The target is a DJ-1/PfpI domain-containing protein from Bacillota, and the sequence here may cover just one domain. The site spans several helices and neighboring loops, with a mixture of nonpolar, polar and charged side chains.

Target sequence: MAVYILLADGFEEAEALVPADILIRAGIKVYLTAIGESLVVTGSHGVSVNADIMKDKMDLSELEALVLPGGGKGTAALASSDFVRQSINQCVANGKYIGAICAAPSILGSMGLLTGRRAVCFPSYEKFLDGSIITGNSVEHDDIFITAKAVGASFEFGFELIRVLFGNDEAEKLRKGMYYKSN

Starting design, a 67-residue minibinder: QRDASGSGTAAEREARRRERRRKRAELFLRFMQGVASSDDDSAETDEEIAEKAERFANENLDDDDDD

Nothing here rests on binding measurements; every structure and outcome is a prediction.

## Step 1: Glu54Asn

Within the binder, Glu54Asn greatly increases predicted affinity. The starting design has no reliable placement on the target, but this variant does. Asn54, in the binder's second helix, hydrogen-bonds to the backbone of target Ser124 and rests against target Phe128. A neutral amide is probably easier than a carboxylate to shelter beside that ring. The mutation is carried forward.

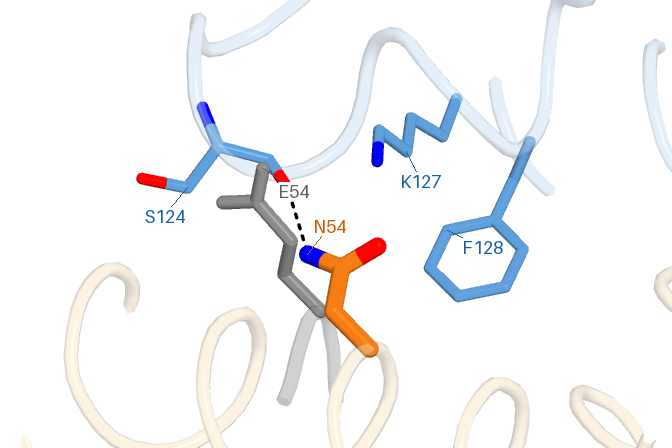
Glu54Asn with target Ser124, Lys127 and Phe128, showing the old side chain in gray, the new in orange and target residues in blue. Throughout, dashed lines are the polar contacts of just the one model drawn; the text counts only contacts that most of the models share.

## Step 2: Phe28Ile

Versus the best design so far, Phe28Ile is predicted to bind far worse. Phe28, in the binder's first helix, lies against target Ser106, Ser110, Tyr125 and Phe128. With isoleucine, no convincing complex forms. The shorter, branched side chain presumably cannot cover this partly aromatic patch.

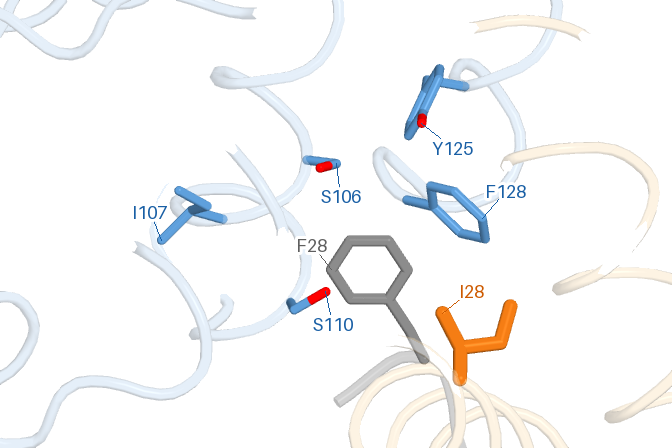
Phe28Ile with target Ser106, Ser110, Tyr125 and Phe128.

## Step 3: Phe28Glu

The computed effect of Phe28Glu on binding is strongly detrimental. Again the binder has no dependable placement, probably because glutamate both removes the ring and brings charge into a sheltered spot. Phe28 stays.

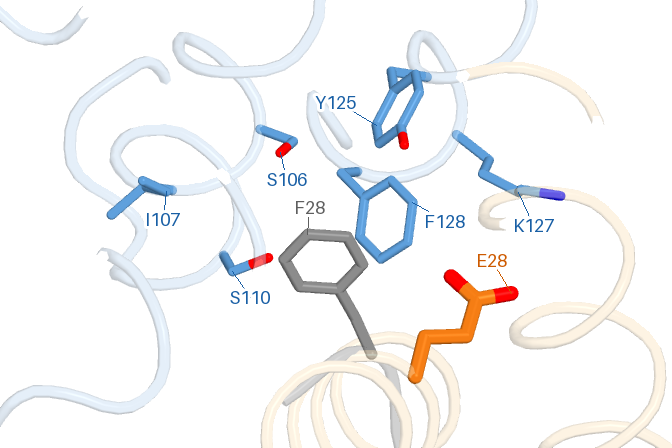
Phe28Glu with target Ile107, Tyr125 and Phe128.

## Step 4: Gln33Ser

Gln33Ser is modelled as a binder equivalent to the best design so far. Binder Gln33 touches target Ser80 and hydrogen-bonds to it through its own backbone, whereas serine only grazes it. The long side chain seems dispensable, but the mutation is not kept.

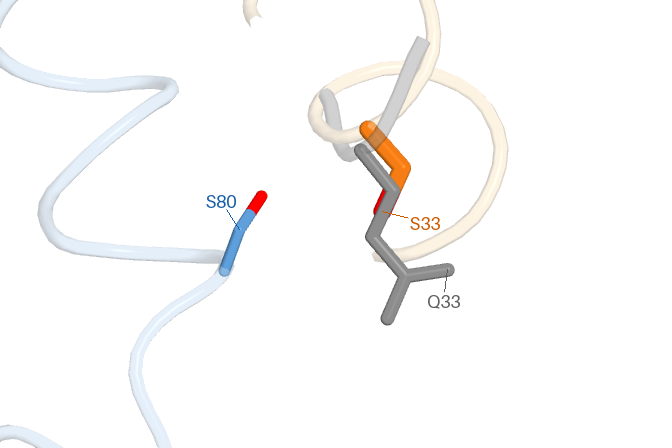
Gln33Ser with target Ser80.

## Step 5: Leu29Phe

The binder bearing Leu29Phe is predicted to outperform the best design so far, and replaces it. At this first-helix position, leucine reaches only target Ser110, while phenylalanine also meets Ala79, Arg85 and Met111. The larger ring plausibly covers nonpolar surface that leucine leaves exposed. Binder Phe28 also gains target Ile107, and binder Arg21 forms a salt bridge with target Asp130.

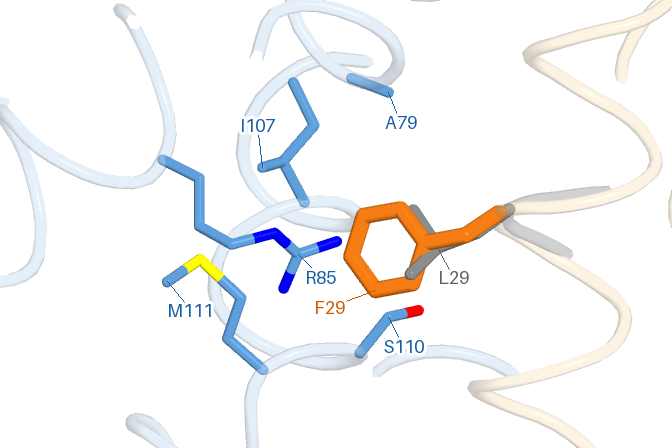
Leu29Phe with target Ala79, Arg85, Ser110 and Met111.

## Step 6: Ala36Glu/Asp46Thr/Ile49Arg

Ala36Glu/Asp46Thr/Ile49Arg seems to hurt predicted binding badly, leaving no reliable complex. Beforehand, binder Ala36 touches target Ala76, binder Asp46 hydrogen-bonds to the backbone of target Gly72, and binder Ile49 lies on target Gly72 and Lys73. Arginine might repel that lysine, and glutamate may suit the small nonpolar contact poorly, but no single mutation can be blamed.

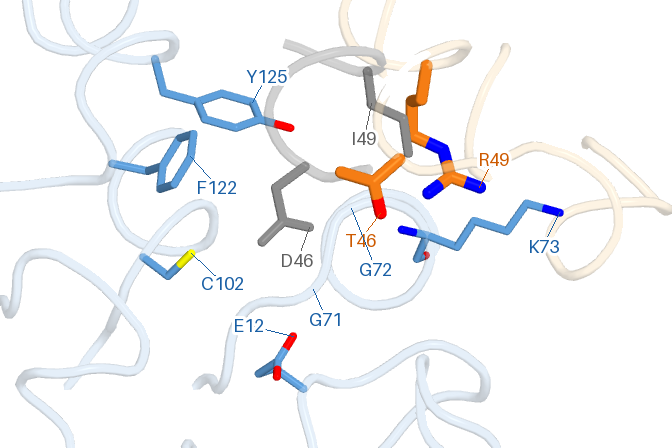
Asp46Thr and Ile49Arg laid onto the earlier design's pose, with target Glu12, Gly72 and Lys73.

## Step 7: Phe28His/Gln33Tyr/Asp41Ile

Phe28His/Gln33Tyr/Asp41Ile sharply decreases expected affinity. Binder His28 gains a hydrogen bond to target Ser110 but loses Ile107. Binder Tyr33 leans on target Ser80, while loop position 41 stays peripheral. A smaller, more polar ring at 28 is a plausible cause, given steps 2 and 3, though it is not isolated here.

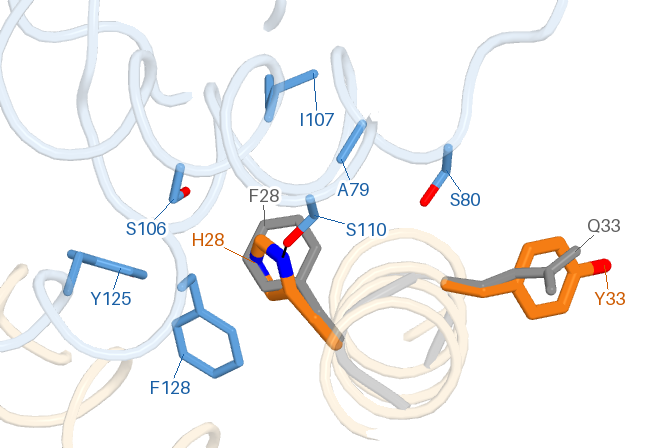
Phe28His and Gln33Tyr with target Ser80, Ile107, Ser110 and Phe128.

## Step 8: Ala50Gly

Ala50Gly is predicted to bind about as well as the best design so far, and is not kept. Removing the methyl group loosens contact with target Ser124 and Tyr125. Binder Asp46 gains a backbone hydrogen bond to target Ser124 as binder Glu47 loses its bond there, so gains and losses may cancel.

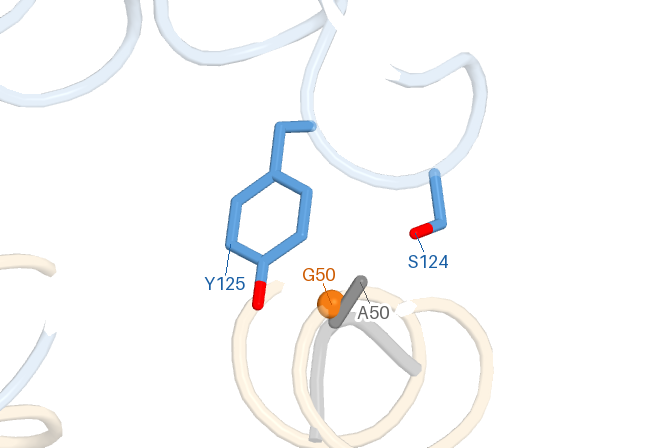
Ala50Gly with target Ser124 and Tyr125.

## Step 9: Asp41Gln/Glu47Asp/Ala50Thr

The modelled effect of Asp41Gln/Glu47Asp/Ala50Thr is severely unfavorable, and the binder's placement becomes uncertain. Binder Glu47 normally touches target Phe122 and hydrogen-bonds to Ser124, which a shorter aspartate may not reach. Alternatively, branched threonine at 50 may crowd target Ser124 and Tyr125.

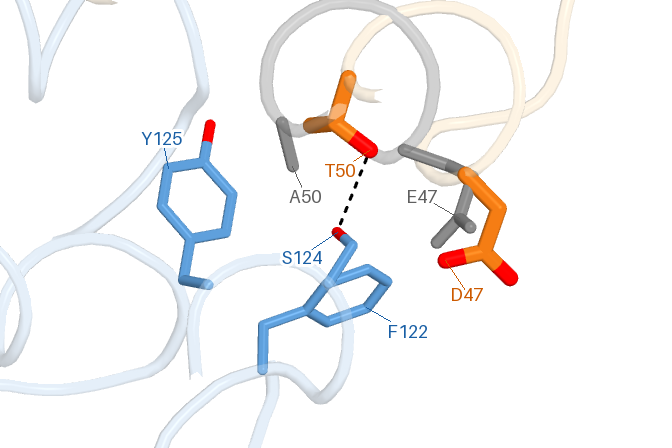
Ala50Thr and Glu47Asp with target Phe122, Ser124 and Tyr125.

## Step 10: Ala53Trp

Ala53Trp behaves as a heavily compromised binder in the prediction. Alanine sits against target Phe128, and tryptophan adds target Lys127. However, binder Arg21 loses its salt bridge to target Asp130, which binder Arg24 takes up. The bulky ring may disturb neighboring packing, though the contacts do not clearly explain so large a loss.

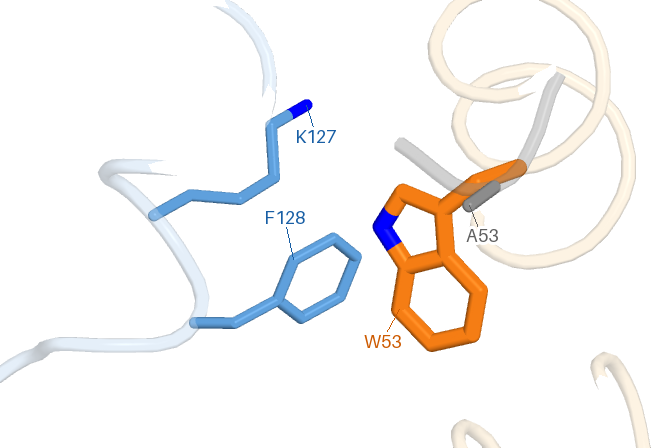
Ala53Trp with target Lys127 and Phe128.

## Step 11: Arg24Trp/Ala25Asn/Glu47Tyr

The binder bearing Arg24Trp/Ala25Asn/Glu47Tyr is expected to fall far short of the best design so far. Its Tyr47 spreads over target Phe122, Pro123 and Ser124, without glutamate's hydrogen bond. The whole binder shifts: position 25 moves from target Ser110 to Phe128, and binder Phe28 leaves target Ser106 and Ile107. The new contacts apparently cannot repay that displacement.

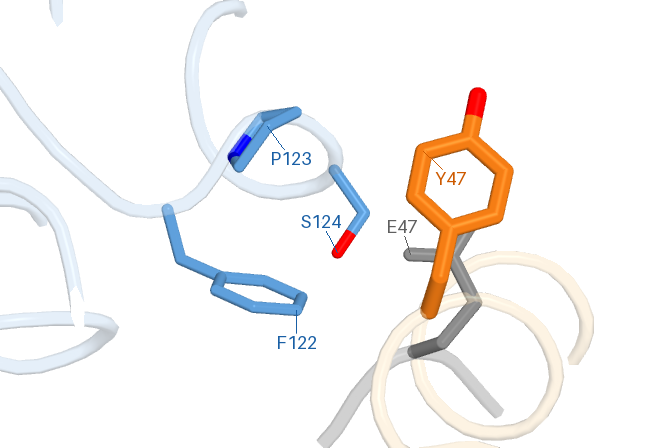
Glu47Tyr with target Phe122, Pro123 and Ser124.

## Step 12: Gln33Asp/Val35Thr/Glu47Asn

Gln33Asp/Val35Thr/Glu47Asn seems to hurt computed binding. Binder Asp33 hydrogen-bonds to target Ser80, and binder Thr35 retains contact with target Ala76, but Asn47 lets go of target Phe122 and Ser124. That loss could be responsible, as could a polar hydroxyl beside the alanine.

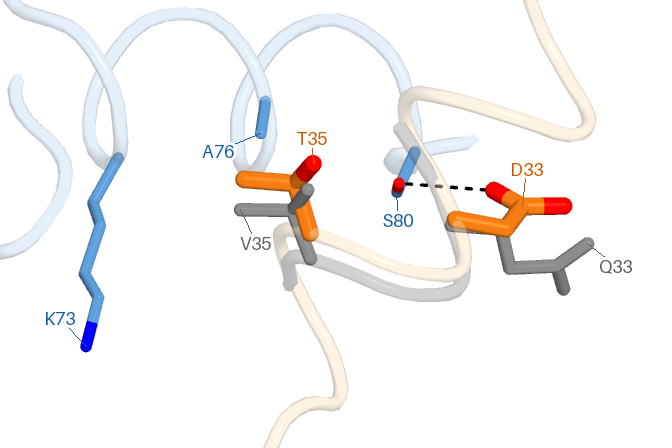
Val35Thr and Gln33Asp with target Lys73, Ala76 and Ser80.

## Step 13: Ala25Gly/Ala50Gly/Asn58Asp

Ala25Gly/Ala50Gly/Asn58Asp increases predicted affinity, and all three mutations are carried forward. Binder position 58, previously without a stable partner, now forms a salt bridge with target Lys127. The backbone of binder Gly50 hydrogen-bonds to target Tyr125, while binder Gly25 only brushes target Ser110. Since Ala50Gly alone is neutral, the charge pair is an attractive explanation, but the glycines may also permit a closer fit.

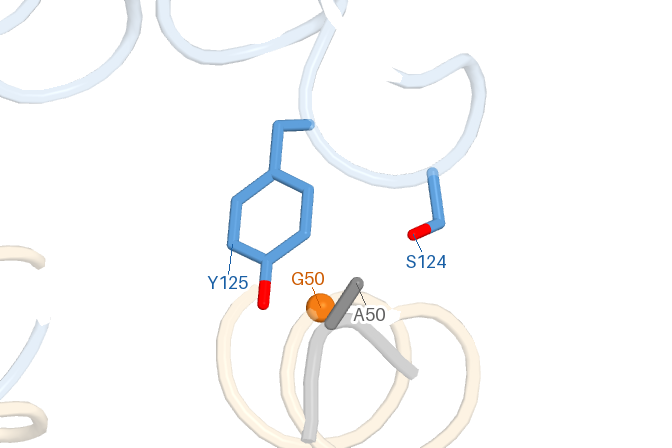
Ala50Gly with target Ser124 and Tyr125.

## Step 14: Met32Ser

Against the best design so far, Met32Ser is modelled to bind much worse. Binder Met32 spans target Ala76 and Ala79, and its backbone hydrogen-bonds to Ser80. Serine keeps only Ala76, and binder Phe29 loses target Ile107, a contact gained in step 13. A long nonpolar side chain appears to fill the space over these small alanines.

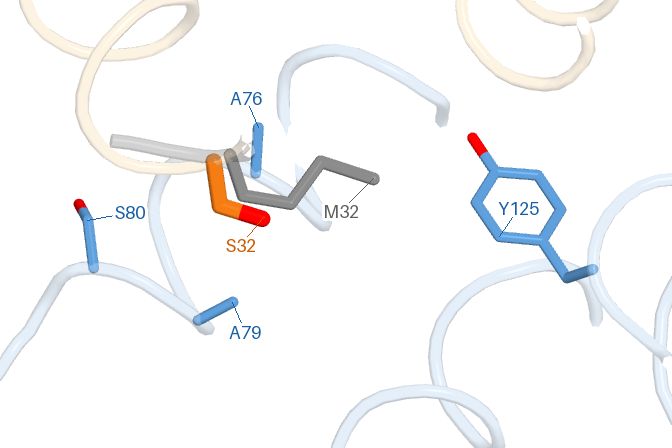
Met32Ser with target Ala76, Ala79 and Ser80.

## Step 15: Ser37Lys/Asp41Ala/Asp66Ala

The predicted effect of Ser37Lys/Asp41Ala/Asp66Ala is roughly neutral, and the set is not kept. Binder positions 37 and 66 have no lasting target contact before or after, and position 41 loses only a glancing touch on target Lys73. These charges probably lie too far out to matter much.

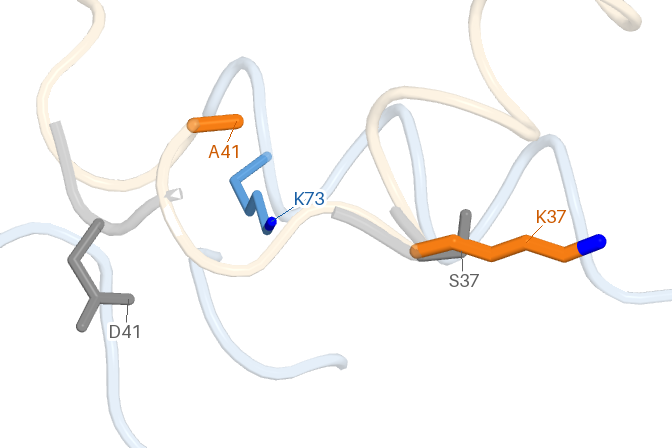
Asp41Ala and Ser37Lys with target Lys73, the old binder laid onto the new pose.

## Step 16: Gly25Ala/Phe29Leu/Gly50Ala

Gly25Ala/Phe29Leu/Gly50Ala, which restores three starting residues, is modelled as a far weaker binder. The alanines regain their earlier packing, but Leu29 only skims target Ala79 and Ser110 and loses Arg85, Ile107 and Met111. This agrees with step 5 on the ring's value, although losing the glycines may contribute.

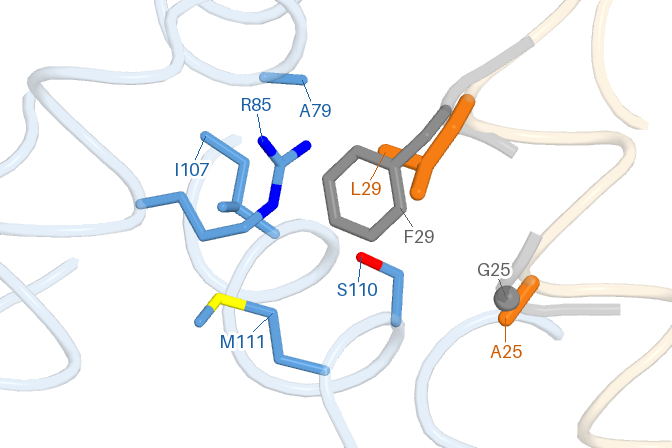
Phe29Leu and Gly25Ala with target Ala79, Arg85, Ile107, Ser110 and Met111.

## Step 17: Ser42Asp

The binder bearing Ser42Asp is expected to perform like the best design so far, and is not adopted. The loop serine scarcely reaches target Lys73, and aspartate makes no lasting contact, so there seems little to gain or lose.

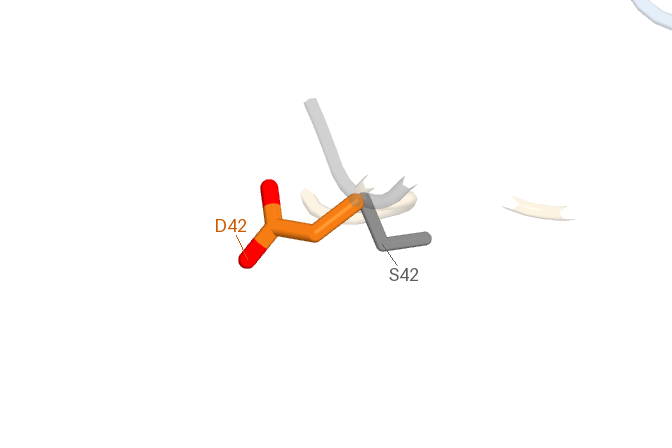
Ser42Asp, with no target residue close enough to draw.

## What the predictions favor

The best design overall comes from step 13. It carries Ala25Gly/Leu29Phe/Ala50Gly/Glu54Asn/Asn58Asp, has a confidently modelled interface, and is predicted to bind far better than the start.

Final sequence: QRDASGSGTAAEREARRRERRRKRGELFFRFMQGVASSDDDSAETDEEIGEKANRFADENLDDDDDD

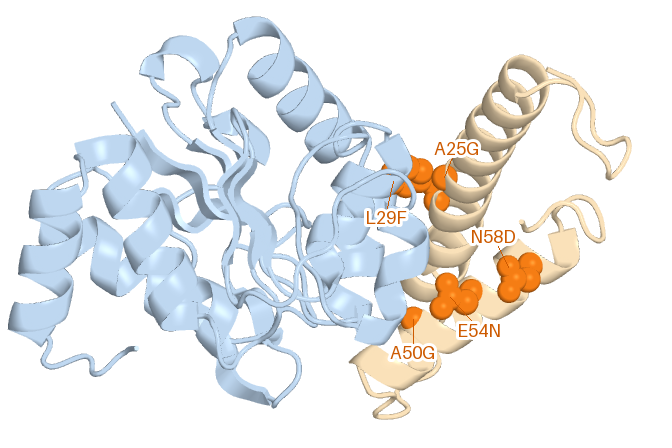
The final complex, with the target pale blue, the binder pale orange and side chains that differ from the start as orange spheres.

On the binder's first helix, the predictions favor large nonpolar side chains: Phe28 against target Ile107 and Phe128, Phe29 against target Ala79 and Met111, and Met32 across target Ala76 and Ala79. On the second helix, they favor neutral Asn54, bonding to the backbone of target Ser124, with small residues at 50 and 53. Complementary charges border this core, binder Arg21 with target Asp130 and binder Asp58 with target Lys127, although neither pair is tested alone.

Binder positions 37, 41, 42 and 66 appear tolerant. The predictions argue against swapping either phenylalanine for something smaller or more polar, shortening Met32 to serine, putting a bulky ring at 53 or leaving glutamate at 54. More tentatively, because the evidence comes from combined mutations, they favor preserving binder Asp46, Glu47 and Ile49 against the target's loops.